The target is a domain of GBP2, a single-strand telomeric DNA-binding protein from Saccharomyces cerevisiae. Its site combines helical surface with neighboring strand and loop residues, and the binder is a 120-residue nanobody.

Target sequence: GSHIDETAAKFTEGVNPGGDRNCFIYCSNLPFSTARSDLFDLFGPIGKINNAELKPQENGQPTGVAVVEYENLVDADFCIQKLNNYNYGGCSLQISYARRD

Starting nanobody: QVQLQESGGGLVQAGGSLRLSCAASGSGLIISYMGWYRQAPGKEREFVAGISIRGSTDYADSVKGRFTISRDNDTVYLQMNSLKPEDTAVYYCAAIPLGYSRSGSRNRYWGQGTQVTVSS

Folding the sequences together gives this model.
């Protein structure tokens, strides 16, 4: 995966929670220690991932936000069903379909 | 945190069958991967079979075609057919919560084991 903040910024820019059903997942309330590789351990067992990125730091602070693109729509459905409110690293994840504003 | 309870072990004659089961319970963790390992006296614990939350399976070469792993939510089953004396071992259930790496044994939970004995 890319470690360039600009790549992650482009993928996550303008992306918000609470979208209509689609292949993009918005996840918030991730532990601040979460690395990009952890996203694949967390979301990968659910289904095939086309891309996953952490929203870059704001004011030196991790955002706790990730955007995940599944290849198949049914896997995005399953992700929300399984992972919304899942306790991960002491944090209750908030997962919904992503929307772009 | 996660507790694993194995059942279904016992004594069976060579060529026979047994079905093991393992139920995971506890702290609300979602189990991404469940599997079976075994340890015969004087030998190291070895992988037998595993299954992911989406149903993808993997088997040790020594059991392919004879053993079938299956899963229903947080309960895993191992159907063992055409059993051989070399299958005699304590069988351990293992579970990896969602978000944990599958590499290494530190990040998984283990059951206490169930004895399988195959007589000739």
């Amino acid at each position: 995966g890319s470690h360039i903040d600009e790549t992650a910024a482009k993928f996550t820019e303008g992306v918000n929670p609470g979208g209509d059903r689609n292949c993009f997942i918005y996840c918030s309330n991730l532990p601040f220690s979460t690395a990009r590789s952890d996203l694949f351990d967390l979301f990968g067992p659910i289904g095939k991932i086309n891309n996953a990125e952490l929203k870059p730091q704001e004011n030196g602070q991790p955002t706790g936000v990730a955007v995940v693109e599944y290849e198949n729509l049914v896997d995005a459905d399953f992700c929300i069903q399984k992972l919304n409110n899942y306790n991960y690293g002491g944090c209750s994840l908030q997962i919904s379909y992503a929307r772009r504003d | 945190q996660v507790q694993l309870q194995e059942s279904g072990g016992g004594l069976v004659q060579a060529g026979g069958s047994l079905r093991l089961s393992c139920a995971a319970s506890g702290s609300g963790l979602i189990i991404s991967y469940m599997g079976w390992y075994r340890q015969a006296p004087g030998k190291e614990r070895e992988f037998v079979a595993g299954i992911s939350i989406r149903g993808s399976t993997d088997y040790a070469d020594s059991v392919k075609g004879r053993f079938t792993i299956s899963r229903d939510n947080d309960t895993v089953y191992l159907q063992m057919n055409s059993l051989k004396p070399e299958d005699t071992a304590v069988y351990y259930c293992a579970a990896i919560p969602l978000g944990y790496s599958r590499s290494g044994s530190r990040n998984r939970y283990w059951g206490q084991g169930t004895q399988v004995t195959v007589s000739s």

Residues are numbered sequentially along each chain, not by an antibody convention. All structures and outcomes here are computed predictions, untested by experiment. Each step makes one change to the parent sequence, the best design up to that point, and is judged against it.

## Step 1: R54->T

Binder R54, in CDR2, forms a salt bridge with target D75, hydrogen-bonds to the backbone of I46, and lies against I46 and F78. Threonine is computed to be unfavorable, and the variant has no reliable pose. It cannot reproduce arginine's long reach, and its branched side chain may fit poorly here. The change is dropped.

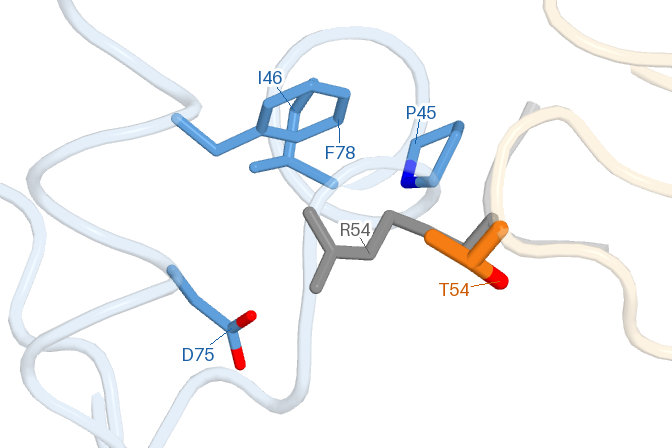
R54->T near target P45, I46, D75 and F78, with the old side chain gray, the new one orange and target residues blue. Only one of the repeated predictions is pictured each time, with dashes for its possible hydrogen bonds; the text counts only contacts that most of the models share.

## Step 2: R54->L

Leucine offers a purely hydrophobic side chain where arginine meets target I46, F78 and D75. This change is expected to hurt, so R54 stays. No dependable pose emerges, but leucine plausibly takes up room without replacing any polar contact.

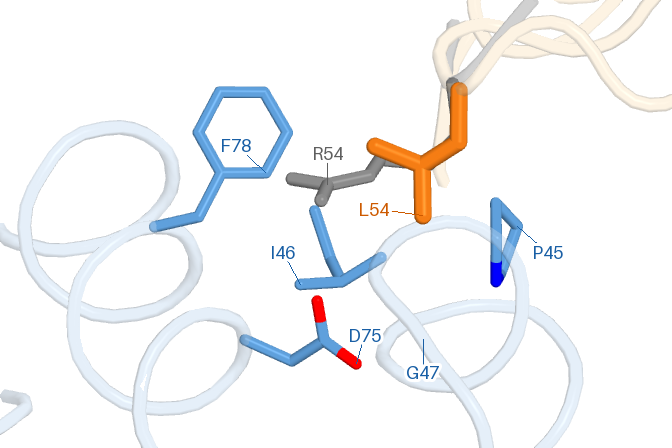
R54->L with target P45, I46, G47, D75 and F78.

## Step 3: R54->F

An aromatic ring now replaces the same arginine, beside target I46 and F78. The variant is predicted to bind far worse and is discarded. With its placement uncertain, crowding by the rigid ring is only a guess, though a nearby aromatic residue evidently does not guarantee useful stacking.

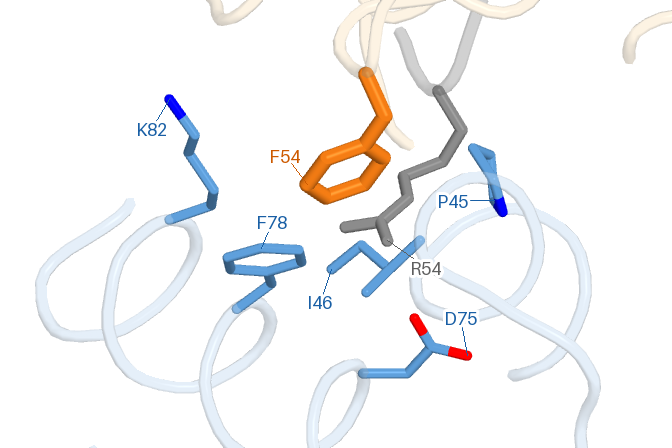
R54->F with target P45, I46, D75, F78 and K82.

## Step 4: S32->T

Binder S32, in CDR1, rests on target P45. Adding a methyl group makes essentially no difference in the calculation, and serine is retained. T32 still touches P45. Elsewhere, binder Y100 gains contacts with target S33 and Y88, and R102 pairs with D38, while I53 leaves P45 and L98 leaves P45 and L83. The gains and losses may cancel.

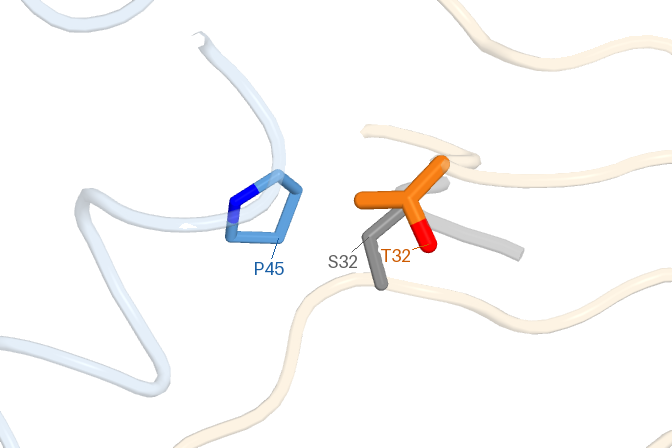
S32->T beside target P45.

## Step 5: L98->D

Binder L98, in CDR3, nestles among target L42, P45, L83 and Y86, and its backbone hydrogen-bonds to Y86. Aspartate is strongly disfavored by the calculation and is not kept. The model cannot place the variant with confidence. Burying a carboxylate in this hydrophobic patch would probably strip it of water with little in return.

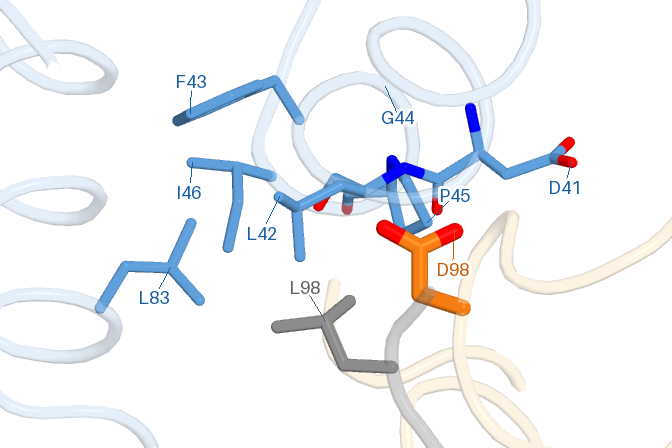
L98->D laid onto the parent's pose, with target D41, L42, F43, G44, P45, I46 and L83.

## Step 6: S56->G

Binder S56, in CDR2, has no persistent contact with the target. The change is computed to be neutral, leaving the parent sequence as it is. Glycine makes no steady contact either, so this position seems to contribute little to the interface.

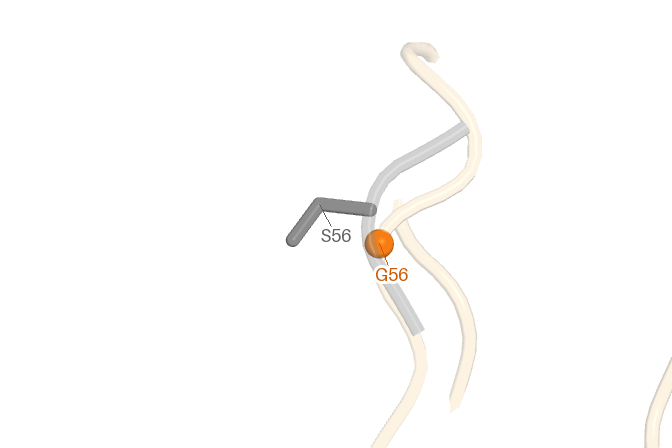
S56->G, with no target residue close enough to draw.

## Step 7: L98->W

Tryptophan puts a larger side chain into leucine's patch of target L42, P45, L83 and Y86. The two perform about equally in silico, and leucine stays.

W98 touches P45, I46, L83 and Y86, keeps the backbone bond to Y86, and adds a hydrogen bond to the backbone of L42. Binder R54 gains a bond to the backbone of target P45, and Y100 reaches Y88 and G89. However, binder S32 loses P45, and I53 loses P45 and F78. The patch appears to accept a large hydrophobe at the expense of neighboring contacts.

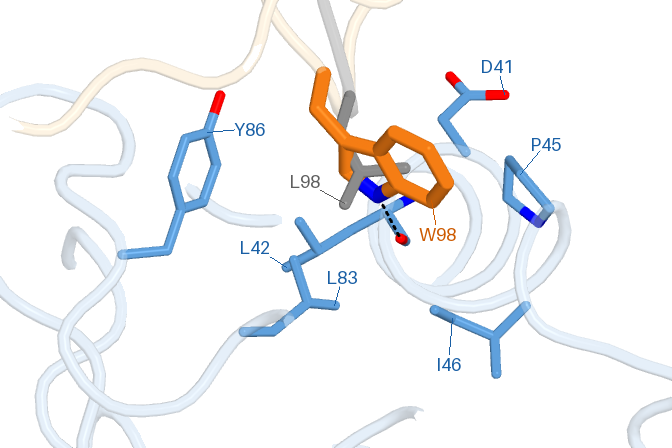
L98->W with target D41, L42, P45, I46, L83 and Y86.

## Step 8: Y100->K

In this parent sequence, binder Y100 of CDR3 only grazes target D41. Lysine is expected neither to help nor to hurt, and it is not adopted. It too merely brushes D41, forming no salt bridge, while binder L98 loses its packing on Y86. A side chain so loosely engaged probably has little to lose.

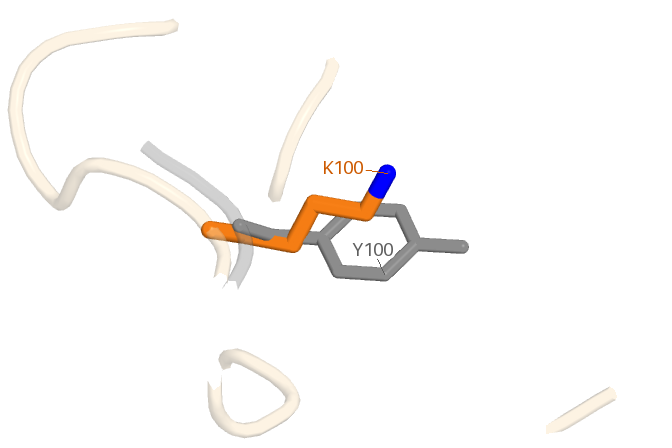
Y100->K, with no target residue near enough to show.

## Step 9: R54->G

Glycine removes the side chain that contacts target I46, F78 and D75. The variant is predicted to bind better and becomes the parent sequence.

G54 forms a backbone-to-backbone hydrogen bond with target P45. Binder S52 also bonds to the backbone of P45, and I53 now lies against I46, although I30 loses K82 and L98 loses its backbone bond to Y86. The salt bridge is therefore dispensable in the model. Glycine likely lets CDR2 settle against the target's main chain, whereas threonine, leucine and phenylalanine give up arginine's polar contacts without providing that room or flexibility.

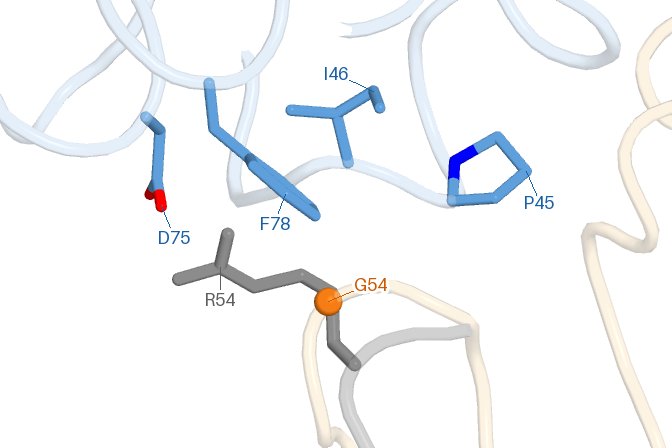
R54->G with target P45, I46, D75 and F78.

## Step 10: G99->S

Binder G99, in CDR3, makes only faint contact with target D41, L42 and Y88. Serine is favored by the calculation and is carried forward with G54.

S99 itself hardly touches Y88, so the benefit seems indirect. Binder L98 regains its backbone bond to Y86 while leaving P45 and L83, and binder Y100 now rests on target P31 and hydrogen-bonds to S33. Serine permits fewer backbone conformations than glycine and may steady the loop in this arrangement.

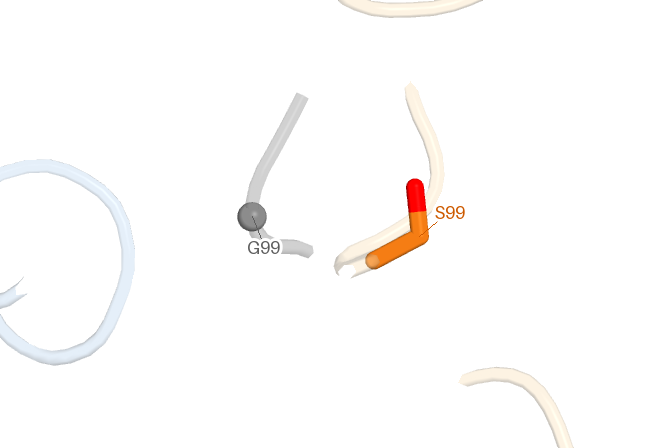
G99->S, with the old binder laid onto the new pose and no target residue close enough to draw.

## Step 11: R102->K

Binder R102, in CDR3, now lies against target S33 and forms a salt bridge with D38. Although lysine preserves the charge, it underperforms by a wide margin in silico and is rejected.

K102 scarcely reaches D38. Binder I30 also loses its backbone bond to Y86, and binder R106 its salt bridge with D41. Lysine's amine may be a poor substitute for the flat guanidinium group, with effects that spread across the interface.

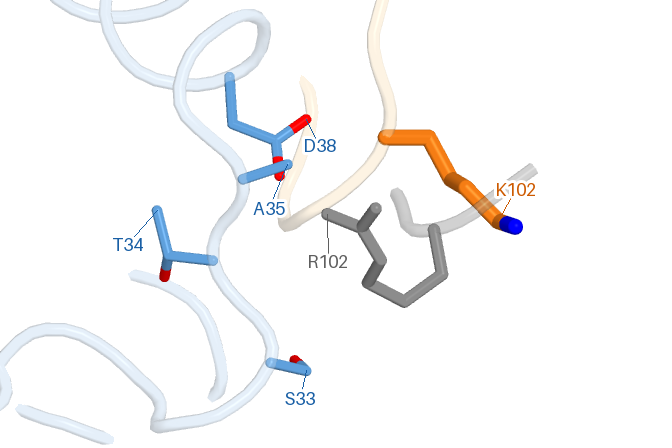
R102->K with target S33, T34, A35 and D38.

## Step 12: I30->L

Binder I30, in CDR1, sits against target Y86 and hydrogen-bonds to it through the backbone. Leucine is computed to be favorable and joins G54 and S99 in the parent sequence.

L30 keeps both interactions and also reaches target K82. Moving the branch one carbon outward probably fits the surface between the tyrosine ring and the lysine's aliphatic stem more closely.

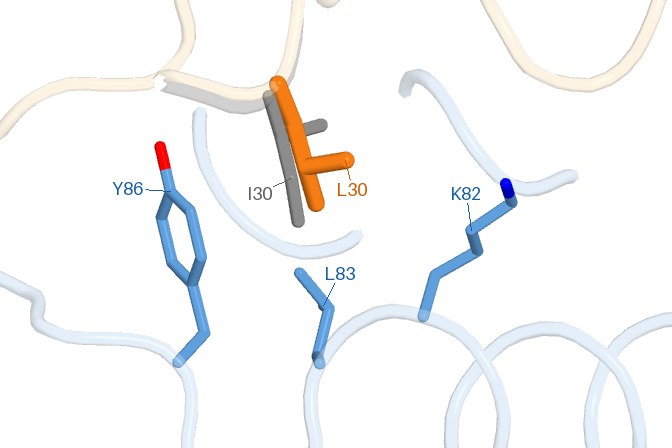
I30->L with target K82, L83 and Y86.

## Step 13: R102->H

In the current parent sequence, binder R102 is only in glancing contact with target S33. Histidine leaves the prediction about level, and arginine is retained.

H102 lies against S33 and hydrogen-bonds to its backbone. Like arginine, and unlike lysine, it has a flat polar group, which may suit this spot. The comparison is imperfect, because lysine was tried when R102 still paired with D38.

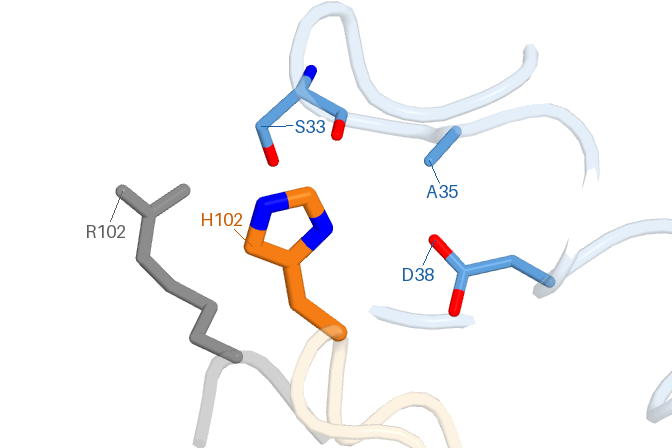
R102->H with target S33, A35 and D38.

## Step 14: L98->K

Binder L98 now contacts target L42, Y86 and Y88, with its backbone bonded to Y86. Lysine is expected to hurt severely and is discarded. No trustworthy pose is found. Together with the aspartate and tryptophan results, this suggests that the patch tolerates extra size much more readily than a charge of either sign.

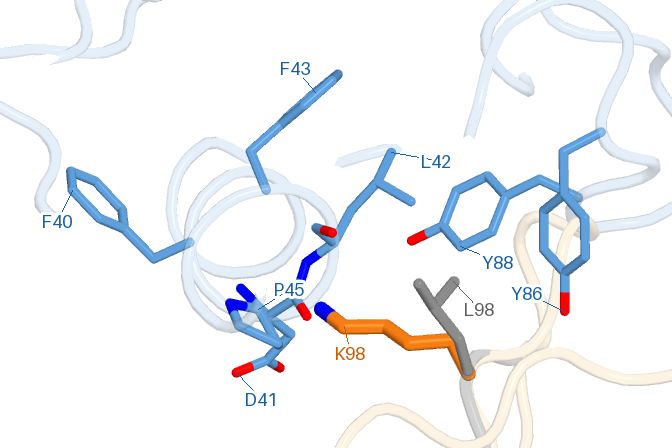
L98->K laid onto the parent's pose, with target F40, D41, L42, F43, P45, Y86 and Y88.

## Step 15: L30->M

Binder L30 lies against target K82 and Y86, with a backbone bond to Y86. The calculation disfavors methionine, so leucine remains.

M30 keeps its Y86 interactions but trades K82 for L83, and binder L98 loses target Y88. Since isoleucine also trails leucine, shape seems to matter here beyond hydrophobicity alone.

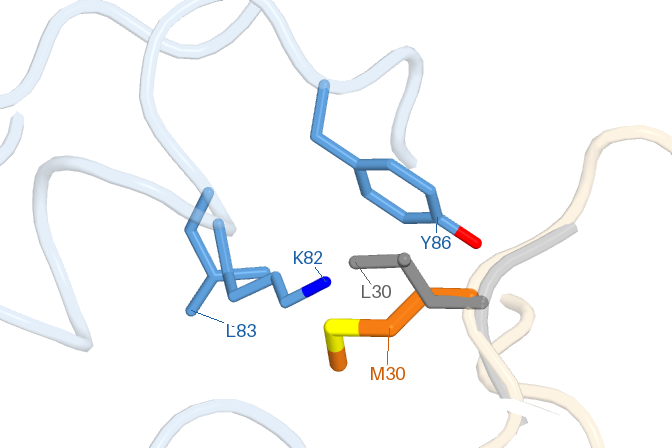
L30->M with target K82, L83 and Y86.

## Step 16: Y100->T

Binder Y100 now spreads across target P31, S33, Y88 and G89, hydrogen-bonding to both the side chain and backbone of S33. Threonine is predicted to bind worse and is not kept.

T100 makes only a backbone-to-backbone bond with G89. Binder S99 gains a backbone bond to Y86 and R102 settles on S33, but L30 loses its bond to Y86 and L98 loses Y88. Threonine is probably too short to cover this surface. Lysine's neutral result in step 8 came before the tyrosine was engaged, so a position's tolerance appears to depend on its background.

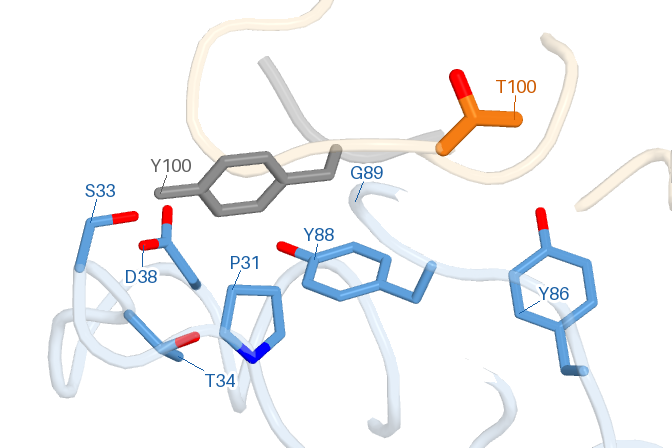
Y100->T with target P31, S33, T34, D38, Y86, Y88 and G89.

## The resulting design

The best design overall carries I30->L/R54->G/G99->S. It far outperforms the starting nanobody in silico, and its interface is modelled with moderate confidence.

Final sequence: QVQLQESGGGLVQAGGSLRLSCAASGSGLLISYMGWYRQAPGKEREFVAGISIGGSTDYADSVKGRFTISRDNDTVYLQMNSLKPEDTAVYYCAAIPLSYSRSGSRNRYWGQGTQVTVSS

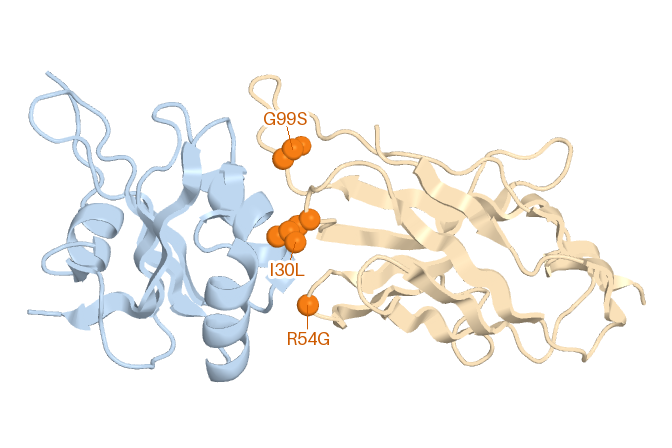
The final complex, with the target pale blue, the binder pale orange and the side chains that differ from the start as orange spheres.

## What this target asks of a binder

The predictions favor hydrophobic packing supported by backbone hydrogen bonds. Binder position 98 needs an uncharged hydrophobe against target L42, Y86 and Y88; leucine serves, and tryptophan was comparable in an earlier background. At position 30, leucine is preferred for meeting K82 and Y86. Both positions also bond to Y86 through their backbones.

Around target P45, the calculations favor a close approach by CDR2. Binder G54 and S52 bond to that proline's backbone, I53 covers P45, I46 and F78, and binder S32 and Y33 also rest on P45. In CDR3, serine at 99 appears to position Y100, whose ring and hydroxyl suit target P31, S33, Y88 and G89.

The changes predicted to be worth avoiding are a charge at binder position 98, threonine or the larger hydrophobes tried at 54, methionine at 30, lysine at 102, and threonine at 100 once the tyrosine is engaged.